Varying a minibinder against a SWIM-type domain-containing protein

Our target was a SWIM-type domain-containing protein, with this sequence: MSTQPSAPDSLPKYLAEGVPKQDDPTLHELQAWIDDLLAYRQDVDADDIDVDEDESIEAVEDSSDGTVVIKKVSCGKDSCKCQSGELHGPYKYTVRRRGDSLEWEYHGPVSDG

The starting binder read: SSSRRSREMMRQMMVRPLRESDSELARRVREILAEGEALIARDPDAFADQLADMAEELEGSGEKRLHPLVPPLYRFAGAPPVEQVELIREVLAQ

Co-folded model of the target and the binder:
Amino acid sequence: MSTQPSAPDSLPKYLAEGVPKQDDPTLHELQAWIDDLLAYRQDVDADDIDVDEDESIEAVEDSSDGTVVIKKVSCGKDSCKCQSGELHGPYKYTVRRRGDSLEWEYHGPVSDG
Amino acid sequence: SSSRRSREMMRQMMVRPLRESDSELARRVREILAEGEALIARDPDAFADQLADMAEELEGSGEKRLHPLVPPLYRFAGAPPVEQVELIREVLAQ
């Protein structure tokens, strides 16, 4: 590579300008810390996943793209089977840490097999 | 009642599909929410029925971009009226 690489467009200015100013040992430390931070975000504790009265957590599993959560839910409709215990779902999500909160992504109903 | 983290999850699932879709189903969900406080005050069981029926219809639709609405709409329908009002306000404020 014959020129300094451009910072990704997604970087805010303070990172795009600040990172190139660091010396090589600091850049190596930053790279390792970024890897650790990403791994931390993908490893959500099951204890941090709230279970509401009208939900059932069917599974919590680690994956390379975050923590997988399988949920069932009930609704308030009187004629619905969920009033007799047959909850809606199961539905698949992934969840990751983002600062002090959780970021959820929905992946649809779960198919057997 | 729903925990703070559970309400945040419901908001995360609902806001983007409702903001970004122009489909008839998305418009119907937005209308249900926009009229929701008035309906809850008048007939909360009818509001809960509307939400559950909408979730069922979305679940059976081919509009995958709207499918993230399905589990939160079911949960929303089952929530106490005071929580339903709070959720409406949080989703529409976005």

Every structure and binding outcome here was predicted by computer, and none was measured.

The first design, S3Y+Q12L, left the binder's predicted hold on the target looser than at the start. Binder Ser3, in a loop, had hydrogen-bonded to target Asp50 and Asp52, while Gln12, in helix 1, had bonded to the backbone of target Leu102 and Trp104. Leucine's side chain cannot make such bonds, but the variant had no reliable pose and either mutation could have been responsible. The start remained the working design.

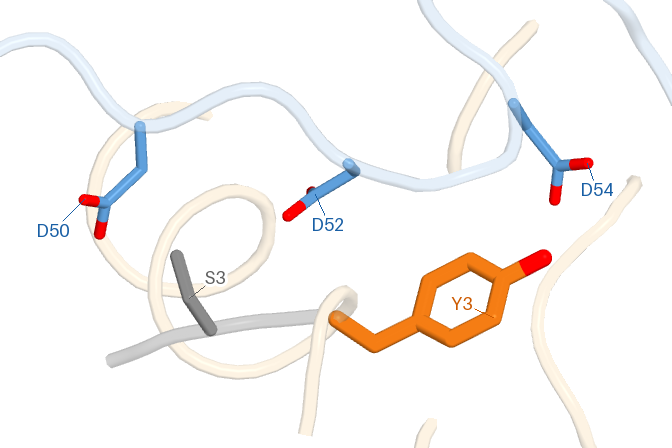
S3Y is laid onto the earlier pose beside target Asp50, Asp52 and Asp54, with the old side chain gray, the new one orange and target residues blue. Here and below, any dashes link polar atoms that lie close in one sampled model; the text counts only contacts that most of the models share.

R75P fell far short of the working design in predicted binding. From helix 4, binder Arg75 had formed salt bridges with target Asp52, Asp54 and Glu55 and rested against Val73. The new complex could not be placed with confidence, but proline probably both left that acidic patch without a partner and distorted the helix.

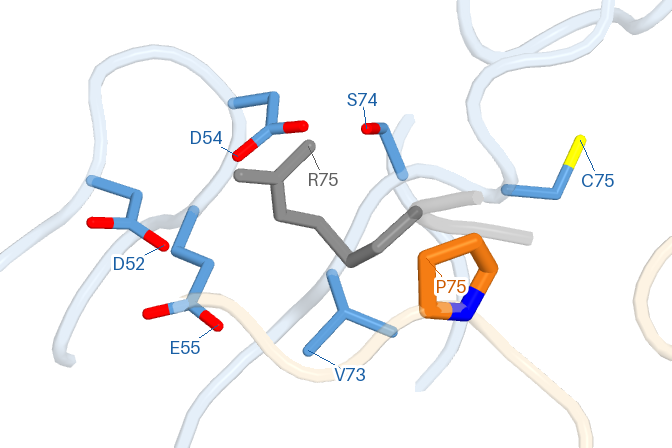
R75P is shown with target Asp52, Asp54, Glu55 and Val73.

R5Q yielded a binder expected to grip the target far more firmly. In helix 1, binder Arg5 had made a salt bridge and a hydrogen bond with target Asp48 and touched Asp50. Glutamine gave up the salt bridge, but bonded to the backbones of both aspartates and settled against target Ile49 and Leu102. Even among acidic residues, the shorter, neutral amide apparently fitted better than a positive charge. This became the working design.

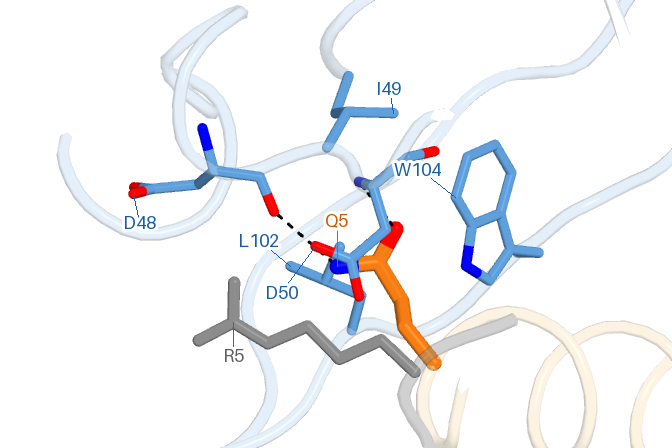
R5Q is shown with target Asp48, Ile49, Asp50 and Leu102.

Following M13R, the binder was predicted to bind much more weakly. Its Met13, in helix 1, had lain against target Tyr93, Trp104, Glu105 and Tyr106. No dependable pose emerged for arginine, though a likely difficulty was the cost of drawing a charged group out of water onto a largely aromatic surface. Methionine stayed.

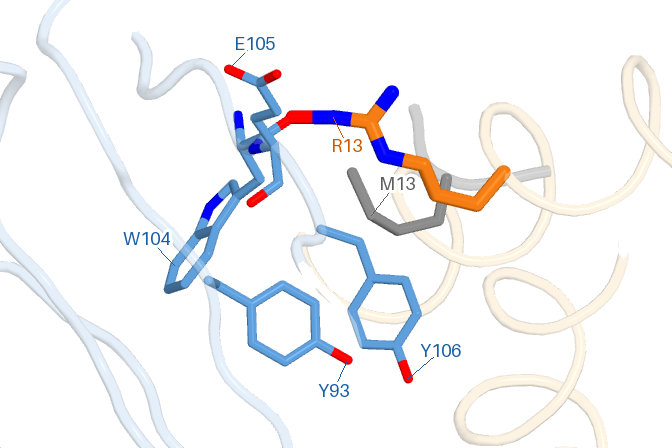
M13R is shown with target Tyr93, Trp104, Glu105 and Tyr106.

Q5R+E59K left the modelled hold far looser than the working design's, and the pose uncertain. Restoring binder Arg5 undid the glutamine's large gain, which might alone explain the result. In helix 3, binder Glu59 had leaned on target Tyr91 and hydrogen-bonded to it. Lysine cannot accept a hydrogen bond as glutamate does, but we cannot separate out its effect. Neither mutation was kept.

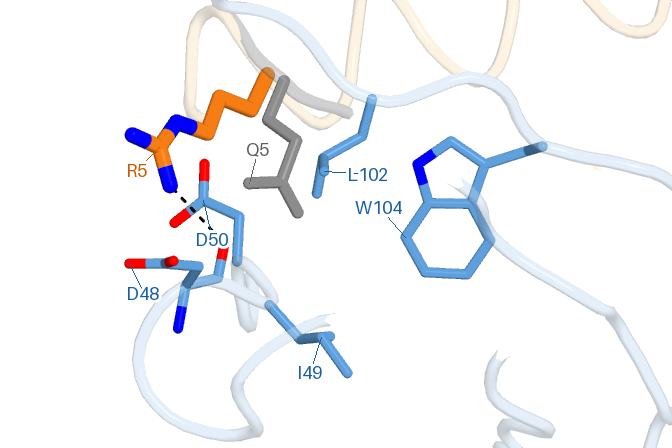
Q5R is shown with target Asp48, Ile49, Asp50 and Leu102.

S2M+D45K outperformed the working design in predicted binding. The binder's loop position 2 only grazed target Asp52, whether as serine or methionine. In helix 3, binder Asp45 had lacked a steady partner, whereas lysine formed a salt bridge with target Asp78. Meanwhile a backbone hydrogen bond between binder Gly78 and target Cys75 disappeared. The new charge pair offers a plausible explanation, although neither mutation was tested alone. Both were carried forward.

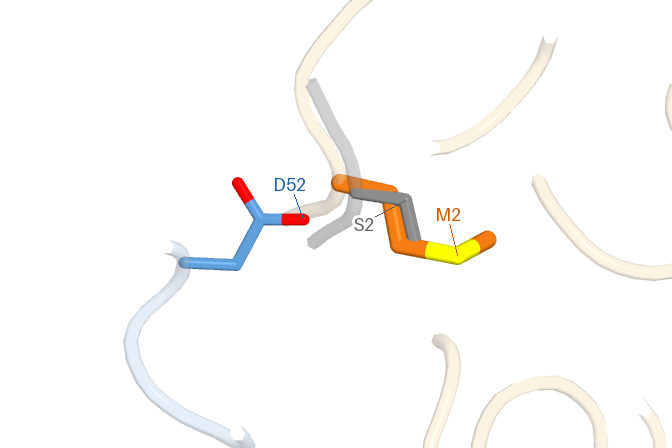
S2M is shown beside target Asp52.

Y74S yielded a binder predicted to grip far less firmly, and it was dropped. Binder Tyr74, in helix 4, had nestled against target Val73, Cys75 and His88. The variant's placement was unresolved, but serine retains a hydroxyl and lacks the ring, suggesting that the broad aromatic surface was what mattered.

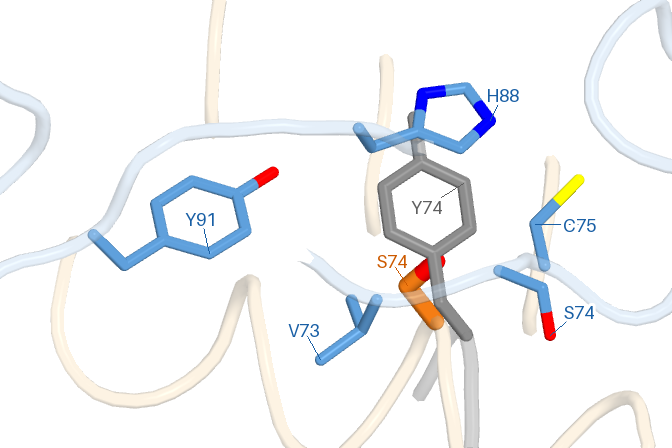
Y74S is shown with target Val73, Cys75 and His88.

Following V70W, computed binding was much weaker. Binder Val70, also in helix 4, had sat against target Tyr91. Tryptophan offers more hydrophobic surface, but that helps only where there is room for it. Crowding seems likely, though no trustworthy pose was available to confirm it. Valine stayed.

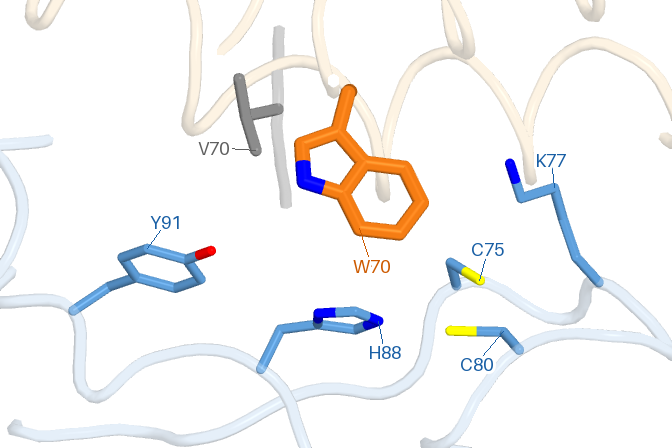
V70W is shown with target Cys75, Lys77, Cys80, His88 and Tyr91.

A77S left the predicted hold tighter. In helix 4, binder Ala77 had merely brushed target Cys75 and Gly76, and serine now made a hydrogen bond to the backbone of that glycine. The hydroxyl seems to have reached an available polar partner while adding very little bulk. Ser77 joined the working design.

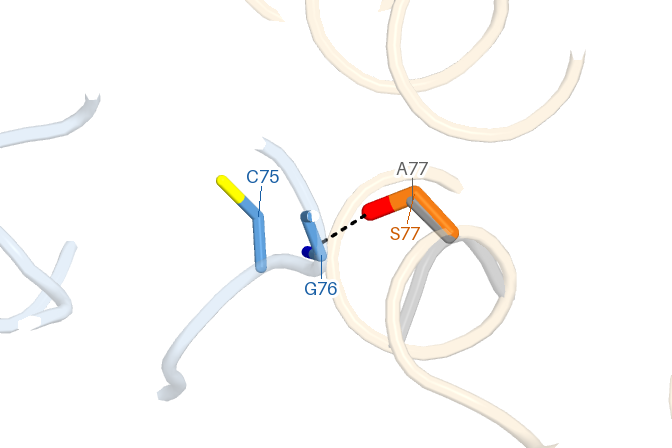
A77S is shown with target Cys75 and Gly76.

Q5M+A52G was predicted to underperform the working design. Binder Met5 kept contact with target Ile49, Asp50 and Leu102 and reached Trp104, but lost glutamine's hydrogen bonds to the target backbone. In helix 3, binder Ala52 had fitted against target Cys75 and Lys77, while glycine scarcely reached the lysine. Other contacts shifted, including a new salt bridge from binder Glu56 to target Lys77. The missing hydrogen bonds, the missing methyl group or glycine's flexibility could each have contributed, and both mutations were discarded.

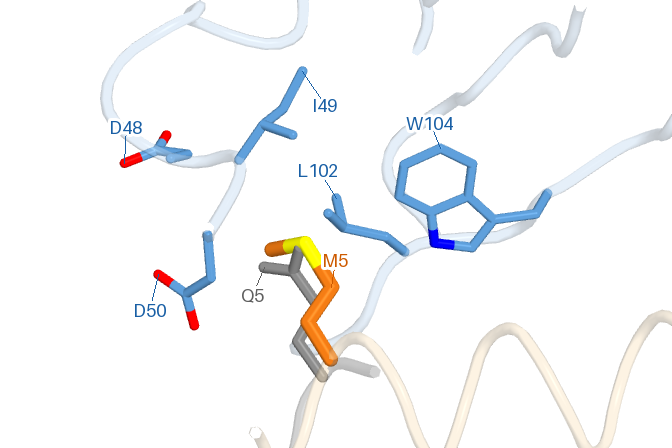
Q5M is shown with target Asp48, Ile49, Asp50, Leu102 and Trp104.

Y74N yielded a binder with a far weaker modelled grip and no well-defined pose. Asparagine is larger than serine, but it is polar and presumably could no more replace the ring against target Val73, Cys75 and His88 than serine could. The binder kept its tyrosine.

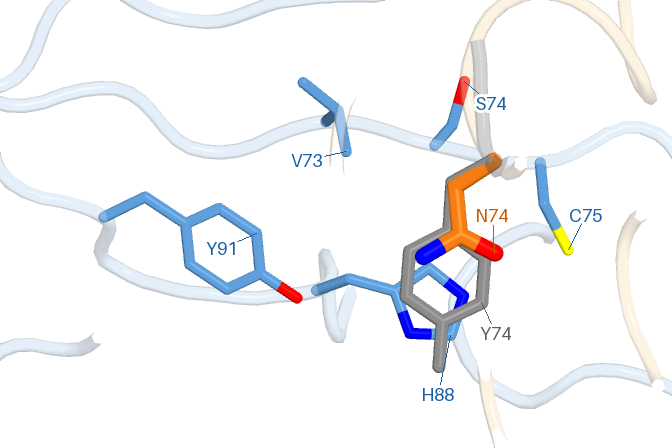
Y74N is laid onto the earlier pose beside target Val73, Cys75 and His88.

Following M9E, the binder was expected to bind about as strongly as before. Its Met9, in helix 1, had touched target Lys71, Tyr93 and Trp104. Glutamate kept the tryptophan contact and formed a salt bridge with the lysine, but lost the tyrosine and came near the like charge of target Glu55. Binder Arg75 also lay close to the positive target Lys71. Gains and costs may have cancelled, and Met9 stayed.

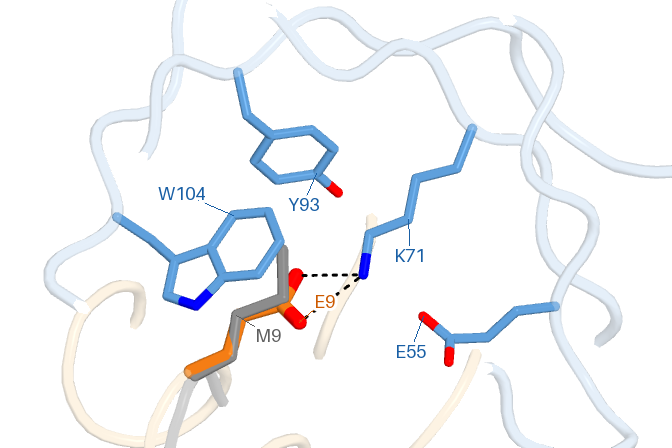
M9E is shown with target Glu55, Lys71, Tyr93 and Trp104.

S6R+M13R left the computed hold far looser, and was set aside. In helix 1, binder Arg6 replaced serine's hydrogen bond to target Asp52 with a salt bridge, while binder Ser3 lost its bonds to that aspartate. Binder Arg13 touched and hydrogen-bonded to target Tyr93, but gave up methionine's contacts with Trp104, Glu105 and Tyr106. Both arginines sat near target Lys71, inviting repulsion. Since M13R had already done badly alone, we cannot assume that S6R was harmful.

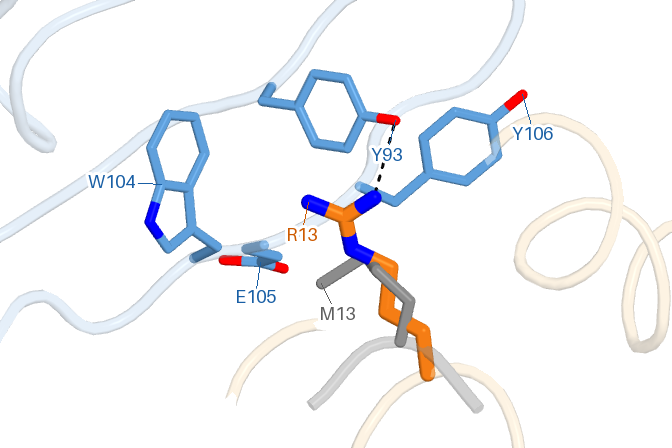
M13R is shown among target Tyr93, Trp104, Glu105 and Tyr106.

D49G roughly matched the working design in predicted binding and was not adopted. This position in the binder's helix 3 made only glancing contact with target Lys77 before and after, so there was probably little to lose. Binder Arg75 slipped away from target Val73 without evident cost.

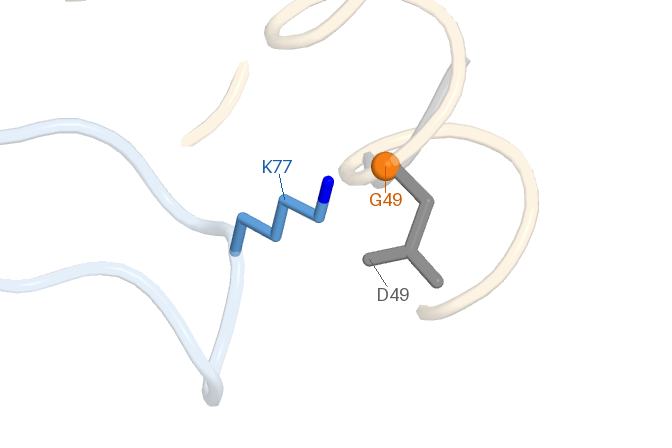
D49G is shown beside target Lys77.

M13I+K64E yielded a binder predicted to grip about as firmly as the working design. Binder Ile13 retained target Tyr93 and Tyr106 while losing Trp104 and Glu105. Binder position 64, in helix 4, had no lasting target contact with either charge. Set beside the arginine results, this suggested that hydrophobic character at position 13 mattered more than exact shape. Neither mutation was carried forward.

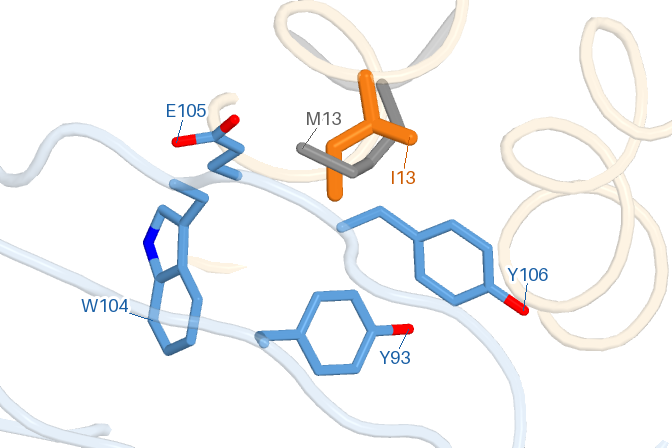
M13I is shown with target Tyr93, Trp104, Glu105 and Tyr106.

Following Y74P, predicted binding was much weaker, and the binder could not be reliably positioned. Proline removed the ring that had met target Val73, Cys75 and His88, and may also have disturbed helix 4. Since serine and asparagine had fared badly too, the lost ring was the simplest shared explanation. Tyrosine stayed.

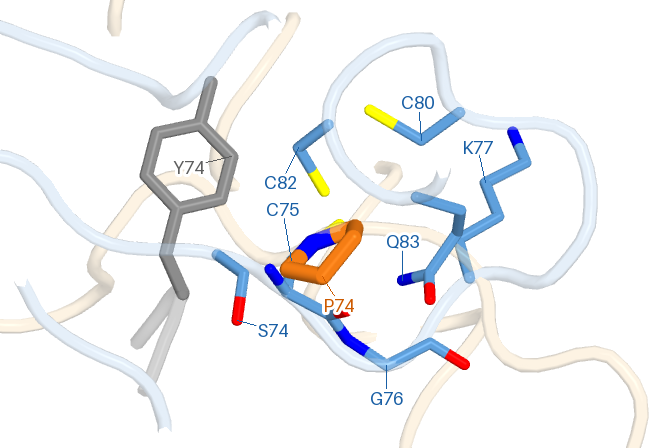
Y74P is laid onto the earlier pose near target Ser74, Cys75, Gly76 and Lys77.

F76M left the modelled hold about as it was. Although binder position 76 lay between interface residues in helix 4, neither phenylalanine nor methionine steadily touched the target, which probably explains the tolerance. Binder Arg75 again lost contact with target Val73, and the working design stood.

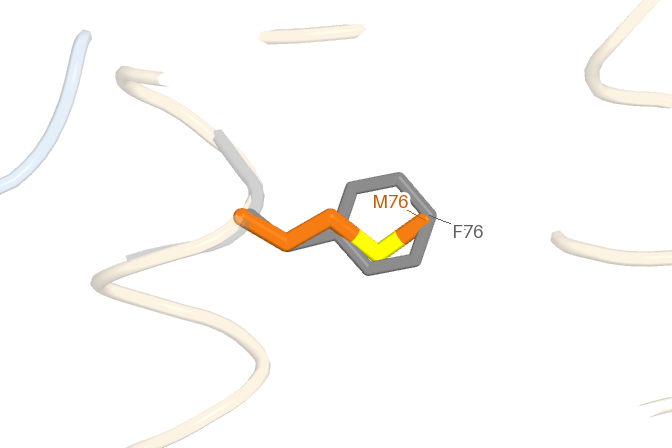
F76M is shown with no target residue near enough to draw.

S6N came out about level with the working design in predicted binding. Binder Ser6 had hydrogen-bonded to target Asp52, and asparagine extended that bonding to Glu55 and Lys71. However, binder Met9 lost target Lys71, and binder Arg75 lost both its salt bridge to target Glu55 and its contact with Val73. The new bonds seem to have come at the neighbors' expense, and serine stayed.

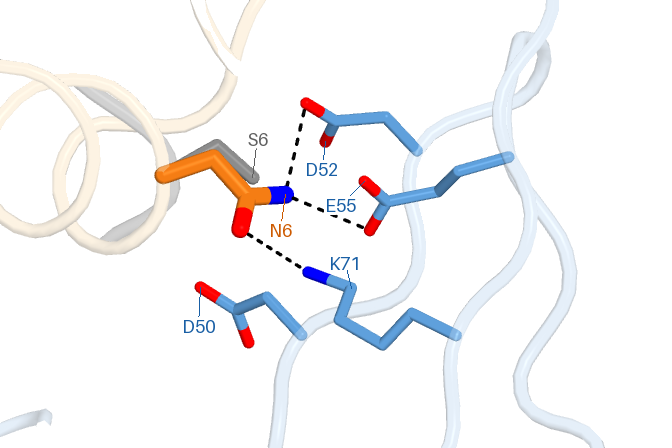
S6N is shown with target Asp50, Asp52, Glu55 and Lys71.

The best design overall carried S2M+R5Q+D45K+A77S and was predicted to bind far better than the start, with a confidently modelled interface. Its sequence was: SMSRQSREMMRQMMVRPLRESDSELARRVREILAEGEALIARDPKAFADQLADMAEELEGSGEKRLHPLVPPLYRFSGAPPVEQVELIREVLAQ

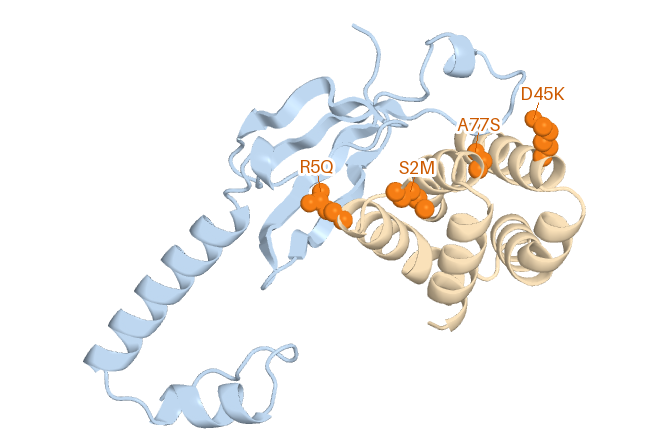
The whole final complex shows the target in pale blue and the binder in pale orange, with side chains that differ from the start as orange spheres.

So what did this target want from a binder? Along helix 1, the predictions favored glutamine at position 5, bonding to the backbone of target Asp48 and Asp50, and a hydrophobic side chain at 13, facing target Tyr93 and Tyr106. Around these, binder Ser3 and Ser6 bonded to target Asp52, and binder Gln12 to the backbone of a target strand. Position 6 also accepted asparagine, and position 9 took either methionine or glutamate.

Along helix 4, the predictions favored compact Val70 against target Tyr91, aromatic Tyr74 against target Val73, Cys75 and His88, positive Arg75 at the acidic patch, and a small hydroxyl at 77 for the backbone of target Gly76. Binder Pro68 and Pro71 rested on target tyrosines but were never varied. In helix 3, the favored design paired binder Lys45 with target Asp78, binder Ala52 and Asp53 with target Lys77, and binder Glu59 with target Tyr91, though none of these was tested alone.

The predictions argued against arginine at binder positions 5 and 13, tryptophan's bulk at 70, losing the ring at 74, and proline at 75. They favored keeping the hydrophobic contacts snug and adding polar contacts where these cost the neighboring side chains little.